# Shaping a minibinder against a peptidase MA-like protein

The starting design is a 63-residue, three-helix minibinder. Its target is a peptidase MA-like domain-containing protein from unclassified Desulfobacterales, possibly just one domain of it. All structures and binding effects here come from computation, not measurement.

Target: MTSIRLTWVFLIGLFVFYPGRPDVFYSAYADEPTLEKIPFSISTPKNIPGKKQEESPWTRLETRYTIIQFEKIEDLKKFDRKVDFSPSDFSLKSFLSETASQELEGKIRKKIDALYERVQEILDMLKKSEKKIAIQLYPDKKRLAQAYKKIFGAELNVRAWYLYEINTIFINIDDIDEGMLAHEMAHAIIDNYLTTRAPRAAAEILAVYVDTHLFKKTKNYGPSK

Starting design: DDEEEEELQDKLREKLDKKDFSVFREFRKGLIKFAEENGSSGSEEDFEKFMEDFLDELEKKMK

Here is the predicted structure of the unmutated complex.
Amino acid sequence: MTSIRLTWVFLIGLFVFYPGRPDVFYSAYADEPTLEKIPFSISTPKNIPGKKQEESPWTRLETRYTIIQFEKIEDLKKFDRKVDFSPSDFSLKSFLSETASQELEGKIRKKIDALYERVQEILDMLKKSEKKIAIQLYPDKKRLAQAYKKIFGAELNVRAWYLYEINTIFINIDDIDEGMLAHEMAHAIIDNYLTTRAPRAAAEILAVYVDTHLFKKTKNYGPSK
Amino acid sequence: DDEEEEELQDKLREKLDKKDFSVFREFRKGLIKFAEENGSSGSEEDFEKFMEDFLDELEKKMK
């Protein structure tokens, strides 16, 4: 069980028994005040979605580092409003992109790619990944919970998670903010940077570090030489 | 056991939260090496040992 002093942690856990030593179920979802900051995606999937079957109604918006998947343009508009991140606050290469646009899609590409680069910077994990992170936008808590149940076979009240097997972040756009998205991006970046998948606890420690340092000045990050 | 692992994780989390950038950098280096040496996700016991060793080494350096 993870105890945290700086944030109210809604413990997300799957009670999983391993031979010789059972996995400890560390969380019960408190419905209130809600899952605010750091959902733990620690479940073992029971039904991994096939490689993104396109018979679904998902529309795709490709950025440099991600593929954003949404059903309706209104969902994309809400996603843009809920994620508040400005590349101009940091000297990020996405801020200098010639793809800046007043259109919704251009705005989102710049913002999301800048967020991704900020996470890479904090982690000092700048290795180029050939696989883009899919970000699947669910319009509400109910739809997100249904997706979770289909994949993991359990009902948990989660706000976001990362599924390694398909390199996909799942979010409820009613609840998302830039910190939660950065947290899940951190999981994806770590898993793509390391030669093997990090232990759950290690990855979560790093992802929490990203969240708590998202807006800190960059001179305190990265190798000193 | 689970209680010891949780205590180790809490200690590590606290050290990283001190804003001492060198602690984060050392933890990151150790994690990269751990992942390279253990292949497909090291066992939970292997990671617990890594955390113990890291905290022991950190405490020696921090006096």
């Amino acid at each position: 069980m993870t105890s945290i002093r700086l944030t109210w942690v809604f413990l997300i856990g799957l009670f999983v028994f391993y031979p010789g030593r059972p996995d400890v179920f560390y969380s019960a979802y408190a419905d209130e005040p809600t899952l605010e900051k750091i959902p733990f995606s620690i479940s073992t999937p029971k039904n991994i979605p096939g490689k993104k079957q396109e018979e679904s109604p998902w529309t795709r918006l490709e950025t440099r580092y991600t593929i954003i998947q949404f059903e309706k343009i209104e969902d994309l508009k809400k996603f843009d409003r809920k994620v508040d991140f400005s590349p101009s606050d940091f000297s990020l290469k996405s801020f200098l992109s010639e793809t800046a646009s007043q259109e919704l899609e251009g705005k989102i590409r710049k913002k999301i790619d800048a967020l991704y680069e900020r996470v890479q910077e904090i982690l000092d994990m700048l290795k180029k990944s050939e696989k883009k992170i899919a970000i699947q936008l669910y319009p509400d808590k109910k739809r997100l919970a249904q997706a979770y149940k289909k994949i993991f076979g359990a009902e948990l009240n989660v706000r976001a998670w990362y599924l390694y097997e398909i390199n996909t972040i799942f979010i409820n756009i009613d609840d998302i903010d830039e910190g939660m998205l950065a947290h899940e991006m951190a999981h994806a970046i770590i898993d793509n940077y390391l030669t093997t998948r990090a232990p759950r606890a290690a990855a979560e420690i790093l992802a929490v570090y990203v969240d708590t340092h998202l807006f800190k000045k960059t001179k305190n990050y990265g190798p000193s030489k | 056991d689970d209680e010891e692992e949780e205590e180790l994780q809490d200690k590590l989390r606290e050290k990283l939260d001190k804003k001492d950038f060198s602690v984060f950098r050392e933890f990151r280096k150790g994690l990269i090496k751990f992942a390279e040496e253990n292949g497909s996700s090291g066992s939970e016991e292997d990671f617990e040992k890594f955390m113990e060793d890291f905290l022991d080494e950190l405490e020696k350096k921090m006096k």

The binder's second helix supplies most of the interface, laying F24, F27 and L31 across target L123, A202, I205, L206 and Y209. Binder R28 hydrogen-bonds to the backbone of target L123 and D124. From the flanking helices, binder L12 meets target I205, and binder F47 covers target P199, A201 and A202.

## 1. A35T and E48Y

What happens when binder helices 2 and 3 each take a replacement?

Result: A large predicted gain, making this variant the running best. T35 keeps the backbone hydrogen bond to target T196 and leans on A198, where the alanine met L194. Y48 grazes target A201, whereas the glutamate had no lasting contact. The pose shifts, bringing binder F47 against target I205. Fuller coverage of this nonpolar surface may help, but neither replacement can be credited alone.

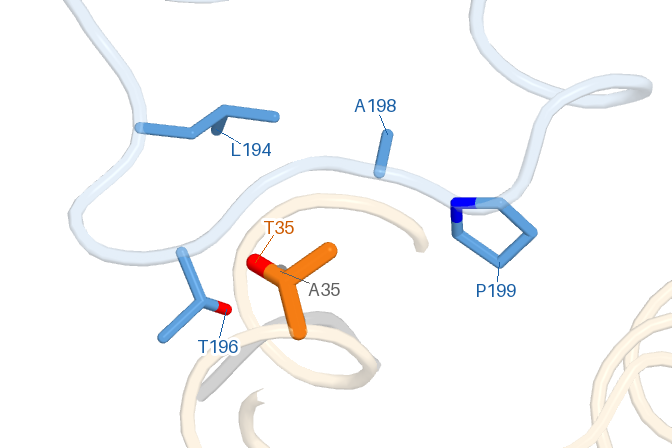
A35T near target L194, T196, A198 and P199, with the old side chain gray, the new one orange and target residues blue. Here and below, any dashes link polar atoms that lie close in one sampled model; the text follows the consensus of the predictions, so the two can differ.

## 2. I32V

How does a smaller branched side chain fare in helix 2?

Result: The prediction is a gain, and V32 is carried forward. Isoleucine only brushes target Y193 and L194, while valine settles against L194. The shorter side chain probably fits this hydrophobic spot more comfortably.

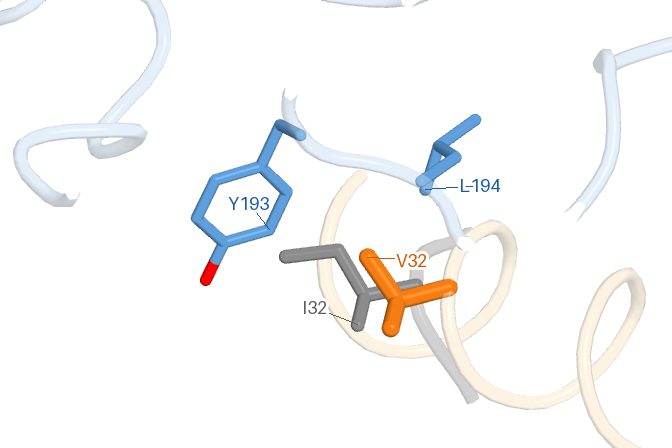
I32V beside target Y193 and L194.

## 3. F21P

What does proline do at the start of helix 2?

Result: It brings a predicted gain and joins the running best. The phenylalanine rests on target I122 and Y221, while proline merely skims Y209. As the pose moves, binder L12 meets target I205 and binder E44 meets target P199. Proline often suits a helix's first turn, so the benefit may lie in backbone shape and seating.

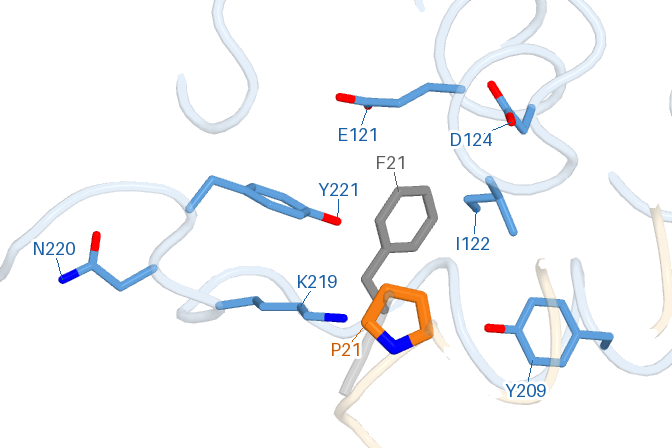
F21P with target E121, I122, D124, Y209 and K219 to Y221.

## 4. Q9K

Does a positive charge at this helix 1 position matter?

Result: Predicted binding is essentially unchanged, so Q9 stays. Glutamine lightly touches target A201 and I205, and lysine only I205, with no charged partner. A shifted pose adds contacts from binder P21 and E44, without net benefit.

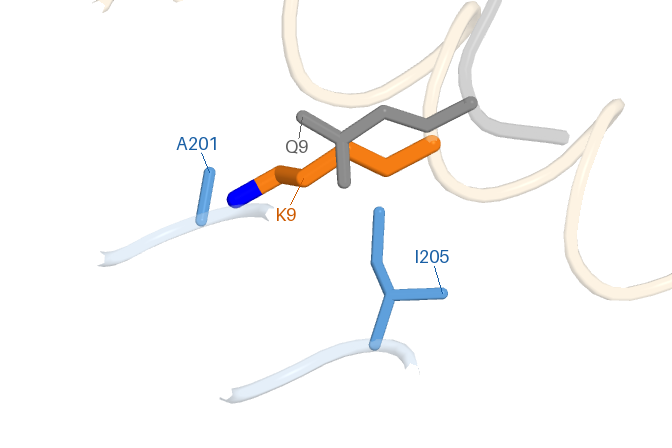
Q9K near target A201 and I205.

## 5. D17N, P21A, E36K and E44L

What follows from these replacements, spread along the binder?

Result: The variant suffers a large predicted loss and is dropped. Positions 17, 21 and 36 touch the target only faintly, before and after. E44 lies against target P199 and hydrogen-bonds to the backbone of R200, a bond leucine's side chain cannot make; L44 meets target F40 instead. In the altered pose, binder F27 leaves target I205, and binder R28 loses its bond to target L123. E44L is a plausible cause, though it is not isolated.

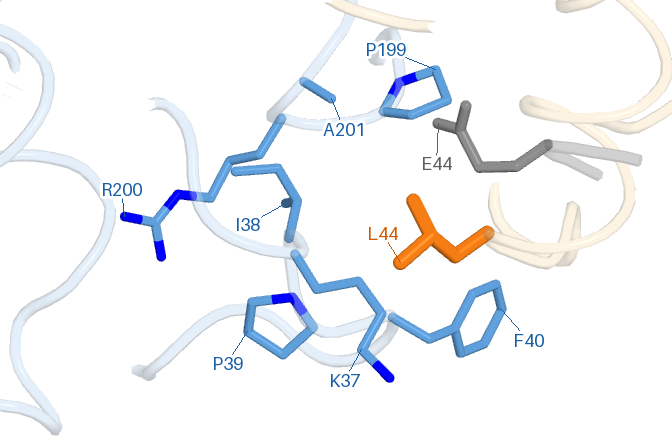
E44L with target K37 to F40 and P199 to A201.

## 6. F54Q

How does a polar side chain do in place of this helix 3 aromatic?

Result: A large loss is predicted, and F54 remains. Neither residue holds a contact with the target, yet the binder moves. Despite some new contacts, binder L16, F34 and T35 lose their packing against target Y209, P199 and A198, respectively. Phenylalanine may support the binder's own core, keeping its helices aligned.

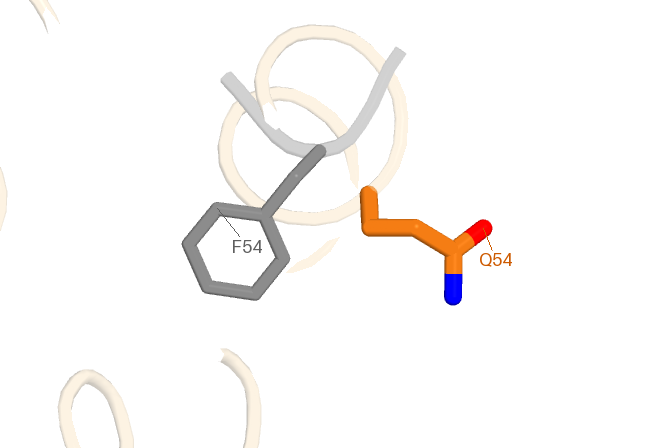
The binder's F54Q replacement.

## 7. E14D and K29R

What comes of swaps that preserve charge in helices 1 and 2?

Result: The prediction holds level, and neither is adopted here. Both positions stay clear of the target, and the similar chemistry probably leaves the binder undisturbed.

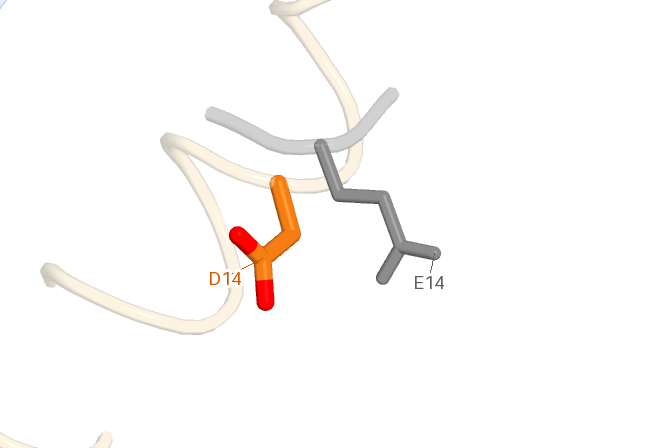
The binder's E14D replacement.

## 8. R13L, R28Q, K29R and S40G

What if K29R comes with replacements in helix 1, helix 2 and the following loop?

Result: Together they yield a predicted gain and become the running best. L13 reaches target V208, a hydrophobic contact the arginine lacked. Q28 retains the hydrogen bonds to the backbone of target L123 and D124, giving up Y193 and resting on M125. Where serine grazed target T196, G40 bonds to it through its backbone, perhaps aided by glycine's flexibility. R29 remains out of contact. The pose also shifts, and the credit cannot be divided.

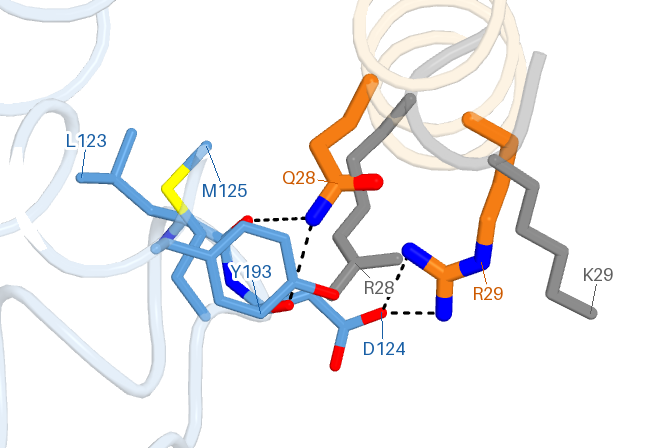
R28Q and K29R with target L123, D124, M125 and Y193.

## 9. D2E, E5L, Q28R and T35V

How does arginine's return at 28 fare alongside these other replacements?

Result: This is a predicted loss, leaving the running best in place. Position 2 stays off the target, and L5 just reaches target A201. R28 adds a salt bridge to target D124. V35 touches target L194 and A198 but lacks the backbone bond to T196, and binder E44 loses its hold on target P199, R200 and A201. The salt bridge does not rescue the combination, and no single cause is established.

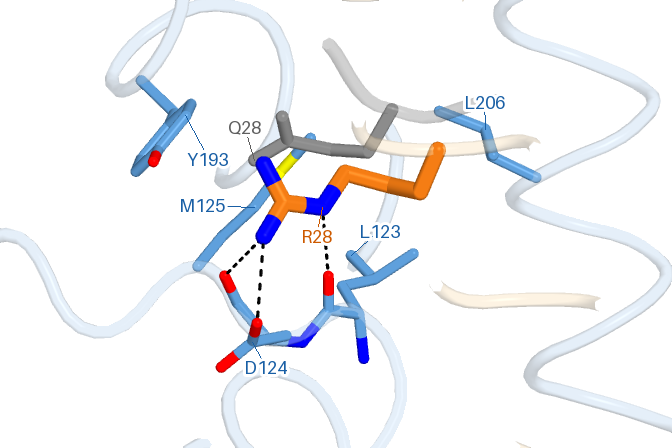
Q28R with target L123, D124, M125, Y193 and L206.

## 10. F47L

What is the effect of trading this helix 3 ring for leucine?

Result: A predicted loss follows, so F47 is kept. Phenylalanine spans target P199, A201, A202 and I205, while leucine reaches only the alanines. The binder resettles, gaining contacts elsewhere, but its F34 and E44 also leave target P199. This patch appears to need the ring's breadth.

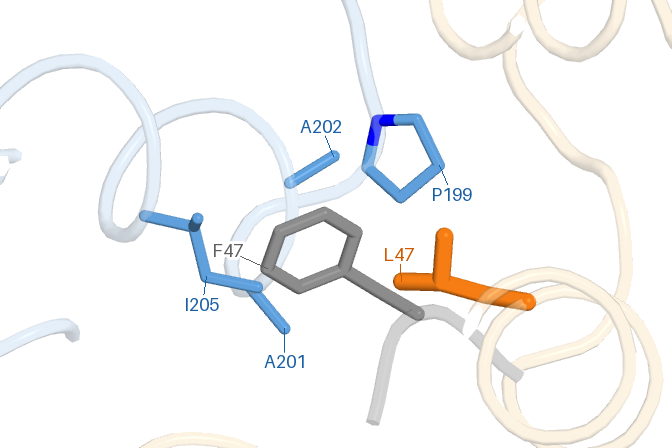
F47L against target P199, A201, A202 and I205.

## 11. L16K

How does lysine behave near the end of helix 1?

Result: The predicted loss is large, and L16 stays. Leucine lies against target Y209, but lysine finds no stable partner. Binder L12 and L13 come away from target I205 and V208, and the salt bridge from binder D17 to target K216 breaks. A charge seems poorly suited to this hydrophobic contact.

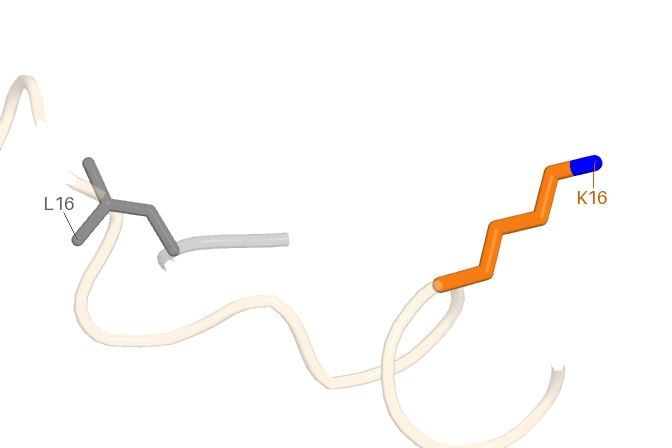
The binder's L16K replacement.

## 12. L16A

And alanine at the same position?

Result: Again a large predicted loss, so the variant is discarded. Alanine still meets target Y209, but the pose changes. Binder E44 lets go of target P199, R200 and A201, while binder R25 gains bonds to the backbone of target E121 and I122. Taken with lysine, this suggests that position 16 needs bulk as well as nonpolar character.

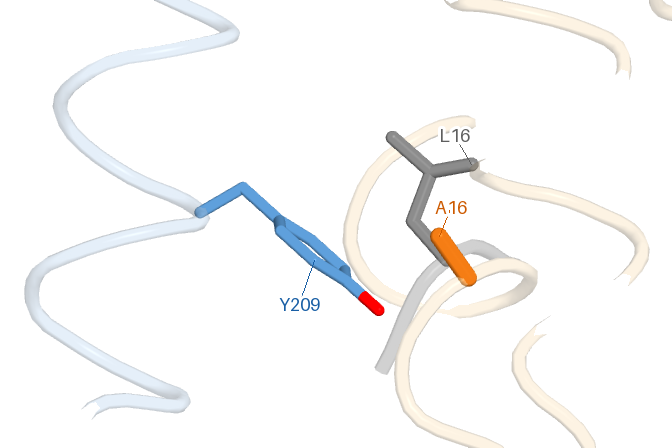
L16A beside target Y209.

## 13. D2E

What does this replacement near the binder's N-terminus do alone?

Result: There is no appreciable predicted change, and D2 is retained. Neither acid engages the target, though binder L13 picks up target I205. D2E is therefore an unlikely explanation for variant 9's loss.

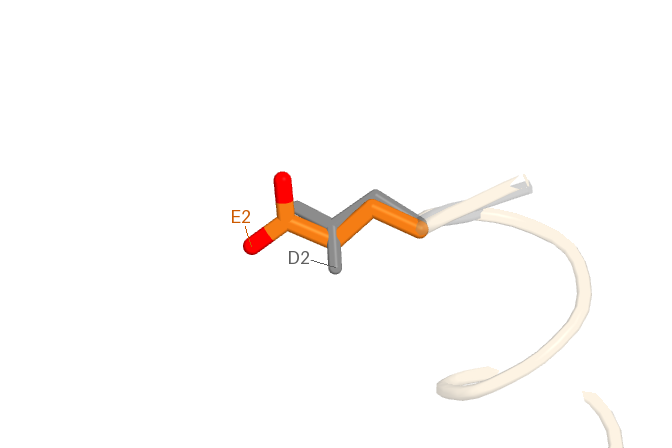
The binder's D2E replacement.

## 14. L16P and D20Y

What about proline in helix 1 with tyrosine in the next loop?

Result: The pair gives a large predicted loss and is set aside. Beforehand, L16 meets target Y209 and D20 has no regular partner. Afterward, the binder cannot be placed reliably, so new contacts cannot be read. Proline may disrupt the helix and remove leucine's support, but tyrosine's share is unknown.

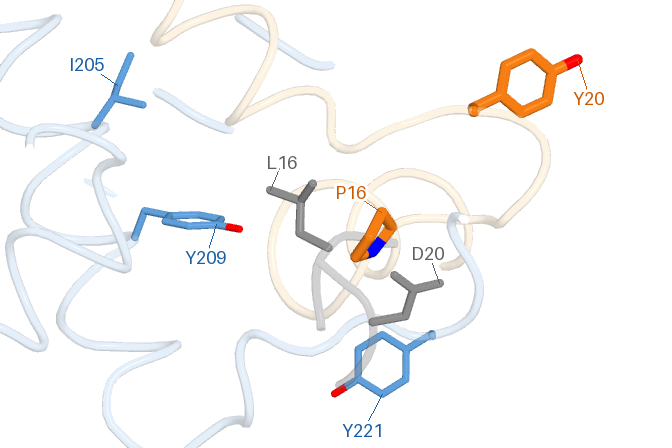
L16P and D20Y with target I205, Y209 and Y221.

## 15. T35I

How does isoleucine compare with threonine here in helix 2?

Result: The two come out about even in prediction, and T35 stays. Isoleucine covers target L194, A198 and P199, but the backbone bond to T196 goes, as does binder F34's contact with target P199. The extra packing may offset these losses, and threonine's hydroxyl appears dispensable.

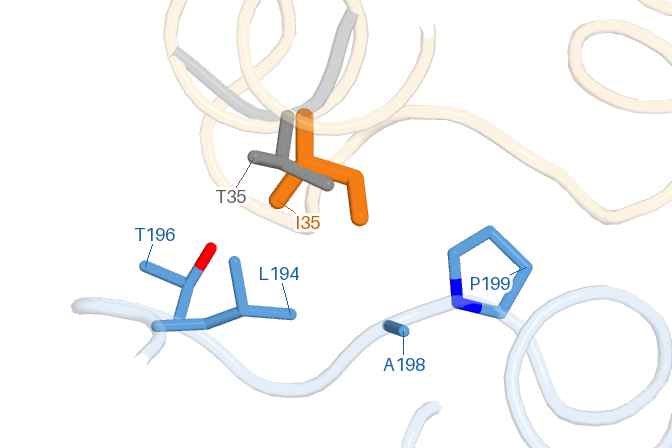
T35I with target L194, T196, A198 and P199.

## The final design

Variant 8 is the overall best, with a confidently modelled interface and a large predicted gain over the start. It carries R13L, F21P, R28Q, K29R, I32V, A35T, S40G and E48Y.

Final design: DDEEEEELQDKLLEKLDKKDPSVFREFQRGLVKFTEENGGSGSEEDFYKFMEDFLDELEKKMK

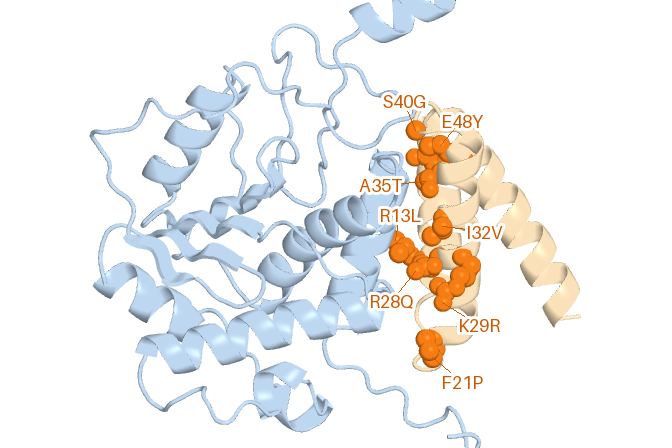
The final complex, with the target pale blue, the binder pale orange and side chains that differ from the start as orange spheres.

## What this target wants

The predictions favor broad hydrophobic coverage of the target helix running from A201 to Y209, supplied by binder L12, L13, L16, F24, F27, L31 and F47. The firmest evidence is for leucine at 16 and an aromatic ring at 47, with F54 probably supporting the fold. Proline is favored at 21 and compact valine at 32, while 35 accepts threonine or isoleucine.

Around that patch, the best model has binder Q28 and E44 hydrogen-bonding to the target's backbone, and the binder's backbone at 35 and 40 bonding to target T196, though none of these bonds is shown to be essential alone. The predictions argue against charging or shrinking position 16, shrinking 47, or making 54 polar. Conservative swaps away from the interface offer little.